# Side-chain swaps in a minibinder against a halobacterial protein

Target, a pyridoxamine 5'-phosphate oxidase family protein from Halobacteria: MRLEVVPSATAGDNPRPYFLSSPILRIGMSQDIGVELEADEIESFLQEQGLGVLGIAKEGEAYTIPIAFAYDGDSHRCFFRFVIGEESMKQSLVSETELASLTVYEWATPNQWKSVVIRGRIRQVPDADLAEAATLFSVVGEEATLEVFNEPLSEYETVWYELDISEITGRGQFVGSRESVV

Starting minibinder, 91 residues: HELDVEKVLKKVFKFAEENGLNPIVAIEKKKPKKAKVEAKVVKKKGKYVLQLKAKSDEGEVVYSVAVKSKELIEELVNVLKKEGVKVEVEN

Predicted structure:
Amino acid sequence: MRLEVVPSATAGDNPRPYFLSSPILRIGMSQDIGVELEADEIESFLQEQGLGVLGIAKEGEAYTIPIAFAYDGDSHRCFFRFVIGEESMKQSLVSETELASLTVYEWATPNQWKSVVIRGRIRQVPDADLAEAATLFSVVGEEATLEVFNEPLSEYETVWYELDISEITGRGQFVGSRESVV
Amino acid sequence: HELDVEKVLKKVFKFAEENGLNPIVAIEKKKPKKAKVEAKVVKKKGKYVLQLKAKSDEGEVVYSVAVKSKELIEELVNVLKKEGVKVEVEN
């Protein structure tokens, strides 16, 4: 997630919806700053989350897709279920995308939030891995579909995609001191 | 030996509907009428997952059903056993 930037021309115009975008290390300077998440914090966050925004691109054009995902830390992948028919445009764009990103965030209050950005290669799940992908997806508890279907999902075909993670970054802001250790 | 796939699936889907469960399709290449049907229960992230596989020369379907309760997964296993499905439980 990109933190907000304070524009130079803000004071006299109107209310601004922007947040500060600069990450600042949290060393008693301000309760309003975000910090980088530790690796175990990122892992725990992704294990608990099931909704995110998948970013793909074709020939310089960006497209973002709200989507359910299942994170697998053991294989260093995220799994997605695409439903053929309603998501044919999304499937076409994903099949032509080699590198993608997944943004996962949680916003409780302006001073209590987390965001993680995952980057990697996206491809169809190999047949040998389909049962594992479906198993992980079934335990996430989130329903992937953000569009209205006119028929039961059993009337549509699915295609499974995986994001093979090459890079993860995370940021967050916490109320009070960081857990357990100073 | 071979089972009526539609009959088995209807029992599983009815059980899922009655208990607020959401079966997830992993594979559906072509739904066979008759097939060897096998099921496996695995534990993942504090839940029990039933993996149901029906495969024959004409096609293959695989479903996953996640269940929070040990009691409820045991009920689902019993439904399947009554239909003649072999059920394997992994630790």
């Amino acid at each position: 997630m990109r933190l907000e930037v304070v524009p130079s021309a803000t004071a006299g115009d109107n209310p601004r919806p922007y947040f500060l975008s600069s990450p600042i290390l949290r060393i008693g300077m301000s309760q309003d700053i975000g910090v980088e998440l530790e690796a175990d914090e990122i892992e725990s966050f992704l294990q608990e989350q099931g909704l995110g925004v998948l970013g793909i691109a074709k020939e310089g054009e960006a497209y973002t897709i709200p989507i359910a995902f299942a994170y697998d830390g053991d294989s260093h992948r995220c799994f997605f279920r695409f439903v053929i028919g309603e998501e044919s445009m999304k499937q076409s764009l994903v099949s032509e995308t080699e590198l993608a990103s997944l943004t996962v965030y949680e916003w409780a209050t302006p001073n209590q939030w987390k965001s993680v950005v995952i980057r990697g290669r996206i491809r169809q799940v190999p047949d040998a891995d389909l049962a594992e992908a479906a198993t992980l997806f079934s335990v996430v508890g989130e329903e992937a579909t953000l569009e209205v279907f006119n028929e039961p999902l059993s009337e549509y075909e699915t295609v499974w995609y995986e994001l093979d993670i090459s890079e993860i970054t995370g940021r967050g802001q916490f109320v009070g001191s960081r857990e357990s250790v100073v | 030996h071979e089972l009526d796939v539609e009959k088995v699936l209807k029992k599983v889907f009815k059980f899922a509907e009655e208990n607020g469960l959401n079966p997830i399709v992993a594979i559906e290449k072509k739904k066979p009428k008759k097939a060897k049907v096998e099921a496996k229960v695995v534990k993942k992230k504090g839940k029990y997952v039933l993996q149901l596989k029906a495969k024959s020369d004409e096609g293959e379907v695989v479903y996953s059903v996640a269940v929070k309760s040990k009691e409820l997964i045991e009920e689902l296993v019993n439904v399947l056993k009554k239909e003649g499905v072999k059920v394997e439980v992994e630790n």

The site combined a helical stretch of the target, from Asp127 to Val140, with neighbouring strands bearing Arg81 and Trp160. The binder faced it with four strands and a loop. All structures and binding effects were predicted from modelled interfaces, not measured.

## Trial 1

The binder received lysine in place of Leu3, which had no steady target contact, and isoleucine in place of Ala26, which grazed target Leu130, Ala131, Ala134 and Trp160. The swaps sharply reduced predicted affinity. No reliable complex emerged; isoleucine may have been too bulky, though neither swap was tested alone.

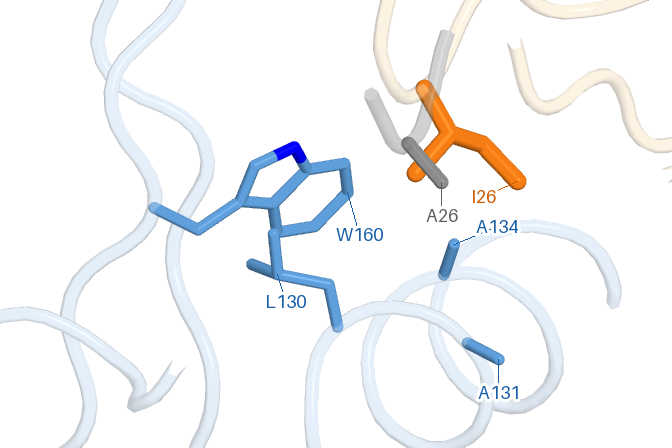
Isoleucine (orange) in place of Ala26 (gray), with target Leu130, Ala131, Ala134 and Trp160 (blue). Only one of the repeated predictions is pictured each time, with dashes for its possible hydrogen bonds; the discussion ignores those that don't recur across predictions.

## Trial 2

Tyrosine went in place of Lys29, which formed a salt bridge with target Asp127, and threonine in place of Gln51, which hydrogen-bonded to target Thr135. With these swaps, predicted binding weakened greatly. The binder found no convincing placement, possibly because both polar links were disturbed.

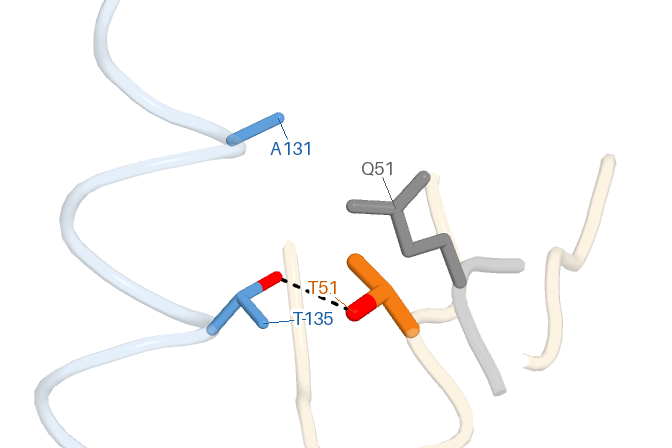
Threonine in place of Gln51, with target Ala131 and Thr135.

## Trial 3

Tryptophan went in place of Ser64, which rested against target Ala134. The modelled variant behaved as a severely compromised binder. Its placement was uncertain, suggesting too little room for an indole ring against the helix.

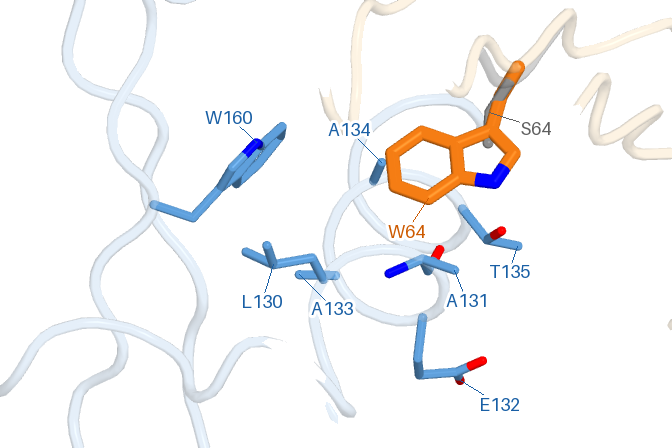
Tryptophan in place of Ser64, laid onto the earlier design's pose, with target Ala131, Ala134 and Thr135.

## Trial 4

Valine went in place of Lys45, which hydrogen-bonded to target Gln47 and touched Leu136 and Val139, and glutamine in place of Val49, which lay against target Thr135. The pair seemed to diminish predicted affinity greatly. No dependable complex was available to separate their effects.

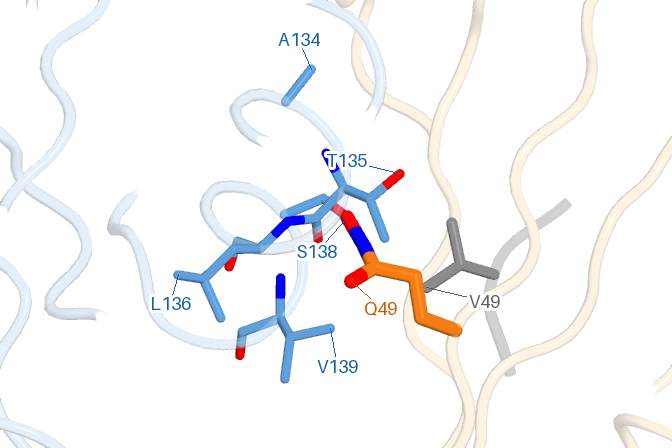
Glutamine in place of Val49, with target Thr135, Ser138 and Val139.

## Trial 5

Asparagine went in place of Lys29, the salt-bridge partner of target Asp127. After this swap, computed affinity roughly held. Asn29 made no steady contact, so that bridge appeared dispensable. The start remained the best design so far.

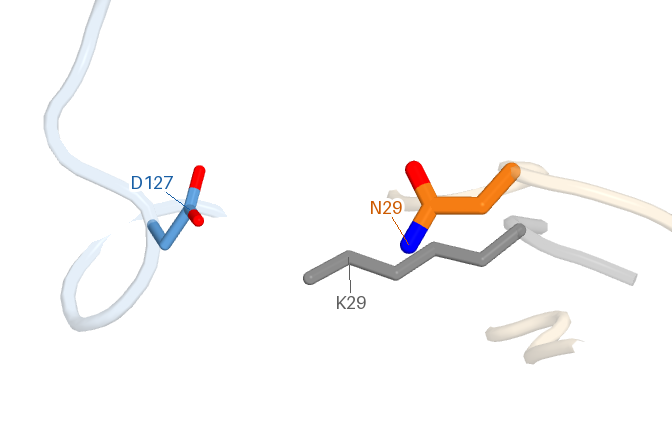
Asparagine in place of Lys29, with target Asp127.

## Trial 6

Arginine went in place of Lys45, which contacted target Gln47, Leu136 and Val139, and glutamine in place of Val62, which had no lasting contact. The swaps enhanced predicted affinity, and both were carried forward. Arg45 lay against target Gln47 and Val139 and hydrogen-bonded to the backbone of target Tyr71, while Gln62 brushed target Ala131. Arginine's long reach and multiple donors may have helped, but its share was not isolated.

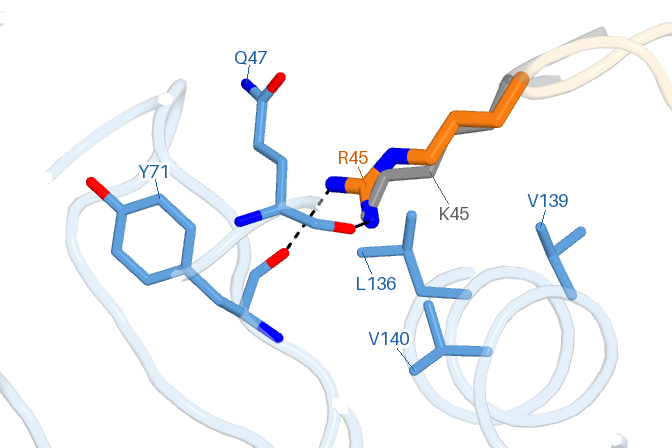
Arginine in place of Lys45, with target Gln47, Tyr71 and Val139.

## Trial 7

Lysine went in place of Ile27, a first-strand residue leaning on target Leu130. With this swap, predicted binding improved, giving a new best design so far. Lys27 kept that contact and added a salt bridge to target Asp127. Lysine probably suited the spot by offering both a hydrocarbon stem and a charged tip.

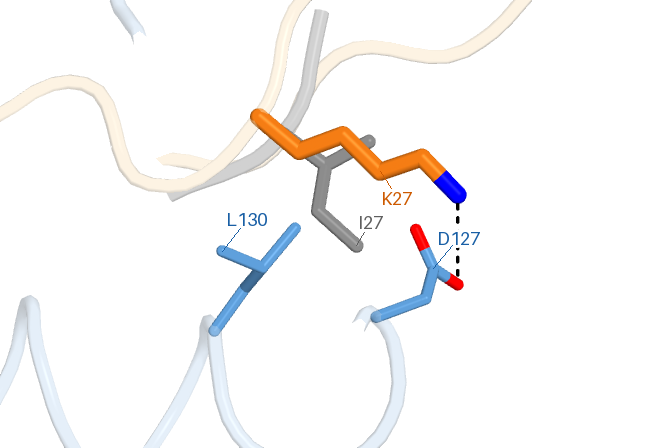
Lysine in place of Ile27, with target Asp127 and Leu130.

## Trial 8

Leucine went in place of Ala26, whose backbone now hydrogen-bonded to target Trp160, and alanine in place of Arg45, which engaged target Gln47, Tyr71 and Val139. The variant was predicted to be a much poorer binder. It could not be placed reliably; crowding at position 26, lost loop contacts or both might have been responsible.

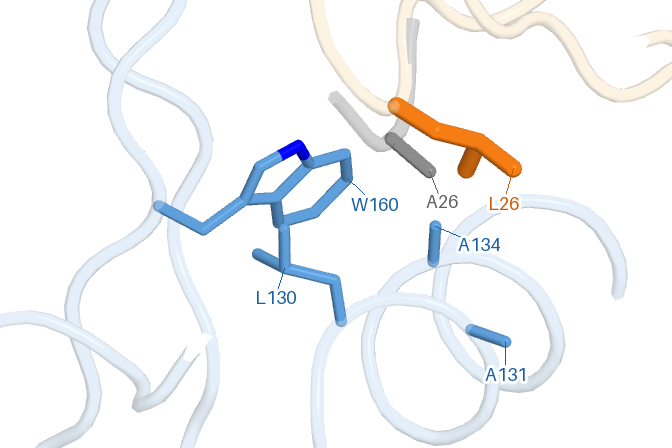
Leucine in place of Ala26, with target Leu130, Ala131, Ala134 and Trp160.

## Trial 9

Tyrosine went in place of Ile24, which nestled against target Ala134, Phe137, Ser138 and Trp160, and leucine in place of Ala26, backbone-bonded to that tryptophan. Together they seemed to diminish predicted affinity severely. No trustworthy complex formed, consistent with overcrowding along the first strand.

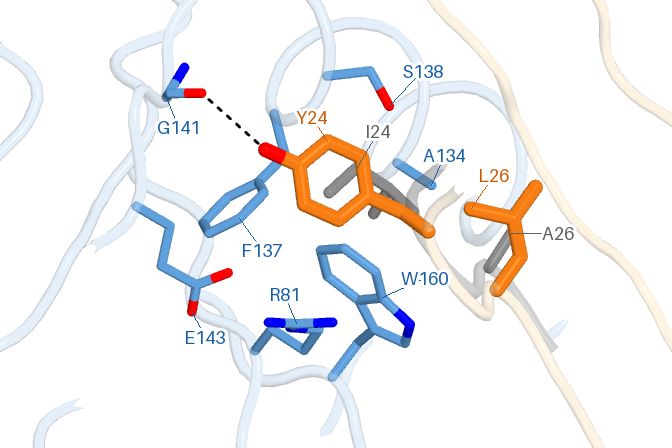
Tyrosine and leucine in place of Ile24 and Ala26, with target Ala134, Phe137, Ser138 and Trp160.

## Trial 10

Threonine went in place of Val49, which met target Thr135 from the third strand. As a result, computed affinity decreased steeply. Thr49 kept the contact, although binder Lys44 lost its own with Thr135. So small a change hardly explained the drop; burying a hydroxyl where a methyl had been may have been costly.

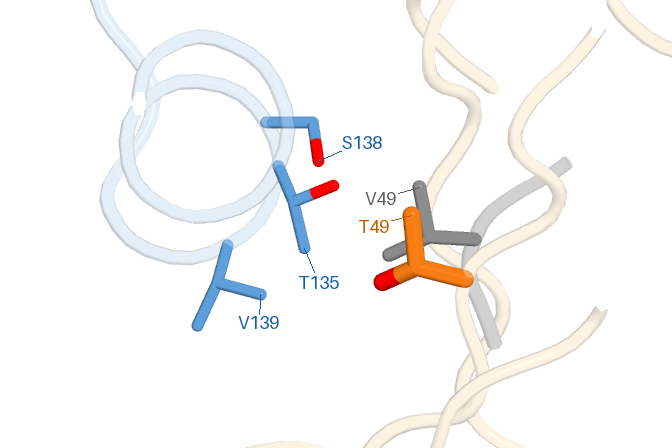
Threonine in place of Val49, with target Thr135, Ser138 and Val139.

## Trial 11

Arginine went in place of Lys47, which touched target Val139 and hydrogen-bonded to its backbone, and histidine in place of Gln51, bonded to target Thr135. The swaps greatly reduced predicted affinity. Arg47 stayed against Val139 and gained a salt bridge with target Glu143, while His51 met target Ala131. Both original hydrogen bonds vanished, as did one from binder Val25 to target Trp160, probably outweighing the new bridge.

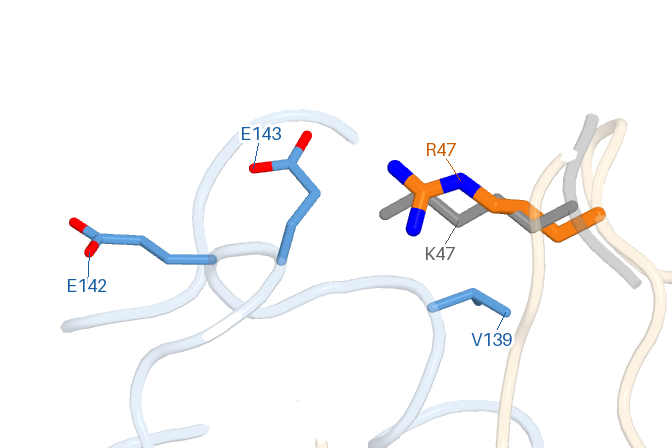
Arginine in place of Lys47, with target Val139, Glu142 and Glu143.

## Trial 12

Serine went in place of Asn22, a loop residue skimming target Thr145, and leucine in place of Lys47, the partner of target Val139. With these swaps, modelled binding weakened. Ser22 had no steady contact, and Leu47 touched Val139 without bonding to its backbone. That bond's loss, shared with the arginine variant, was a plausible cause.

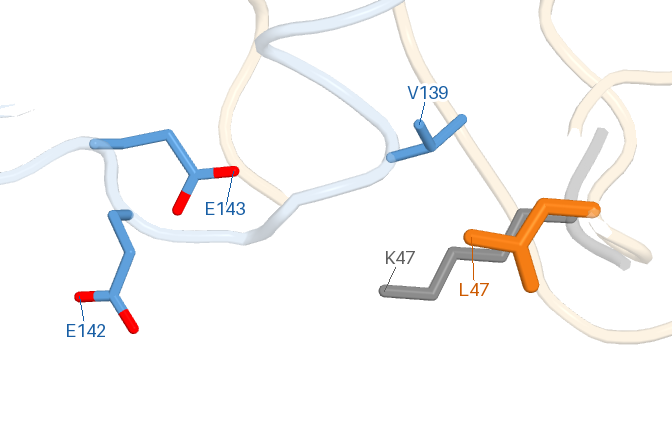
Leucine in place of Lys47, with target Val139, Glu142 and Glu143.

## Trial 13

Proline went in place of Val25, whose backbone bonded to target Trp160, and valine in place of Ser64, beside target Ala134. The modelled variant behaved as an improved binder and became the best design so far. Pro25 kept the bond and touched target Arg81, while Val64 covered target Ala134 and Thr135; binder Ile24 and Ala66 shed some contacts. Proline may have stiffened the backbone, and valine may have supplied a better nonpolar fit, but their contributions were not separated.

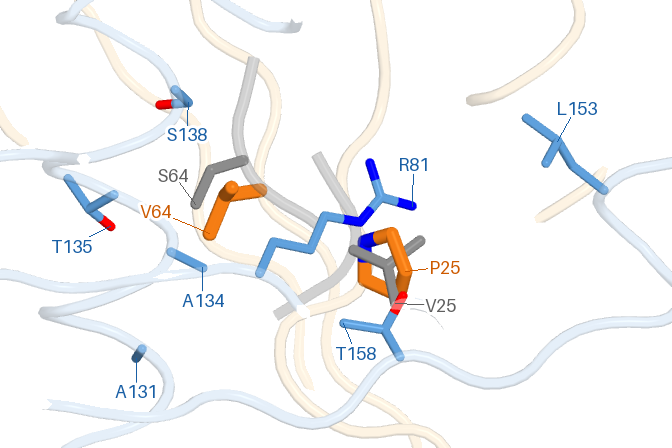
Valine and proline in place of Ser64 and Val25, with target Arg81, Ala134 and Thr135.

## Trial 14

Valine went in place of Ile24, then against target Ser138 and Trp160, and glutamate in place of Gln62, which grazed target Ala131. The pair seemed to diminish predicted affinity. Val24 kept those contacts and added target Ala134, Glu62 still grazed Ala131, and binder Val64 lost target Thr135. The contacts offered no clear explanation.

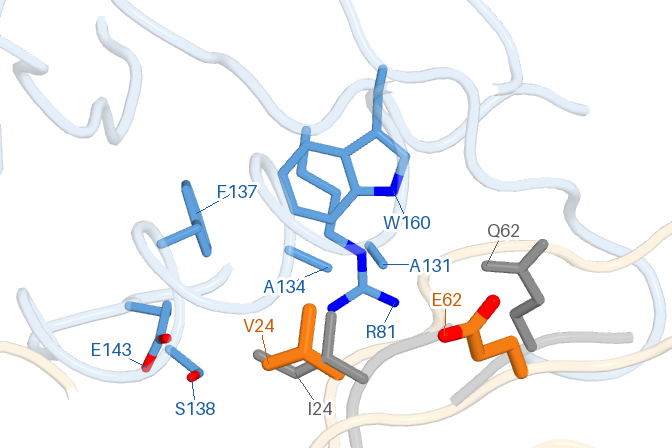
Valine and glutamate in place of Ile24 and Gln62, with target Ala131, Ala134, Ser138 and Trp160.

## Trial 15

Aspartate went in place of Ala26, backbone-bonded to target Trp160. As a result, predicted affinity decreased sharply. Asp26 pressed against target Ala134, and the bond was gone. A larger, charged group probably fitted poorly in this tight, largely nonpolar space.

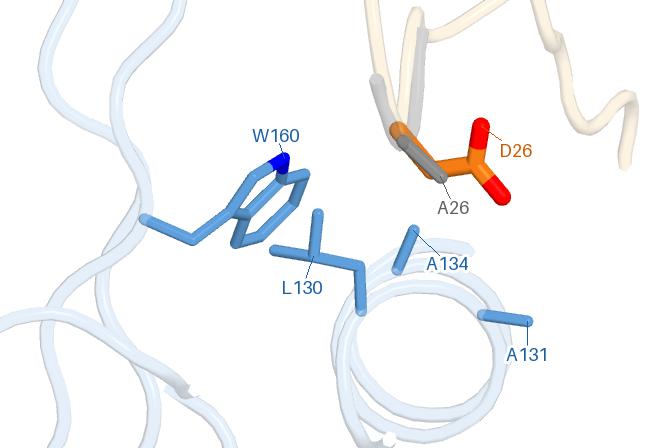
Aspartate in place of Ala26, with target Leu130, Ala131, Ala134 and Trp160.

## Trial 16

On the second strand, serine went in place of Val42, which brushed target Thr135, and glutamine in place of Lys44, which lay across target Thr135, Leu136 and Val139. The swaps reduced predicted affinity. Ser42 had no steady contact, and Gln44 only skimmed Thr135 and Val139. Binder Arg45 and Gln51 also lost hydrogen bonds, suggesting a shifted interface that new packing elsewhere did not offset.

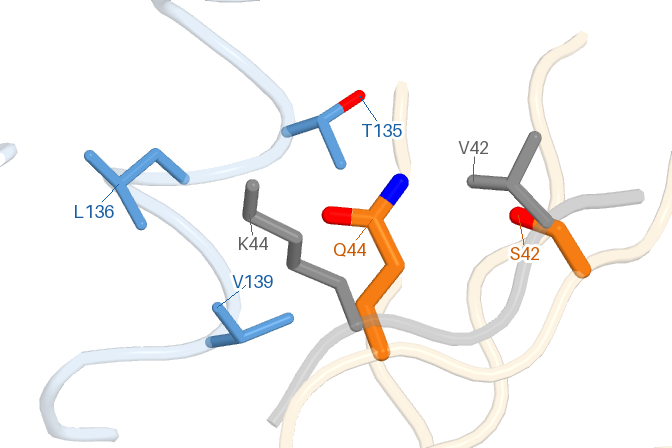
Glutamine and serine in place of Lys44 and Val42, with target Thr135, Leu136 and Val139.

## The best design

The trial 13 variant ranked highest, carrying Pro25, Lys27, Arg45, Gln62 and Val64. It was predicted to bind far better than the start, with a confidently modelled interface.

Its sequence: HELDVEKVLKKVFKFAEENGLNPIPAKEKKKPKKAKVEAKVVKKRGKYVLQLKAKSDEGEVQYVVAVKSKELIEELVNVLKKEGVKVEVEN

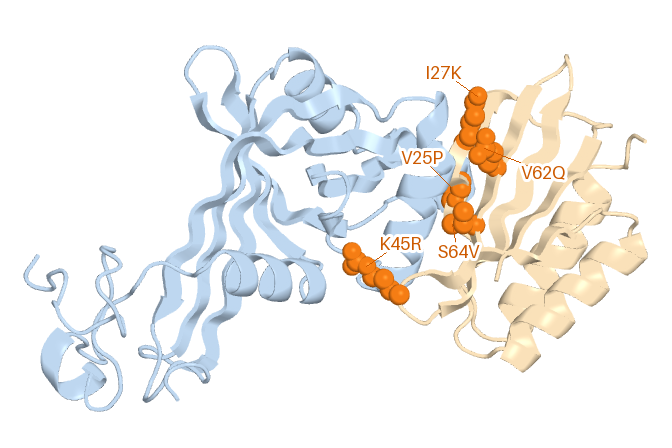
The final complex, with the target pale blue, the binder pale orange and side chains differing from the start as orange spheres.

## What the target wants

Along the binder's first strand, the predictions favored nonpolar Ile24 against target Trp160, with backbone hydrogen bonds to that residue from Pro25 and a small Ala26. Lysine at 27 served both target Leu130 and Asp127, and Glu28 bonded to the backbone of target Thr158.

Against the target helix, they favored compact valines at binder positions 49 and 64, flanked by long polar side chains. Lys44 lay across the helix, Gln51 bonded to target Thr135, and Arg45 and Lys47 reached the target backbone at Tyr71 and Val139.

The clearest things to avoid, each predicted from a single swap, were aspartate at 26, threonine at 49 and tryptophan at 64. Paired swaps also argued, less directly, against bulk at 26 and against giving up the hydrogen bonds at 47 and 51.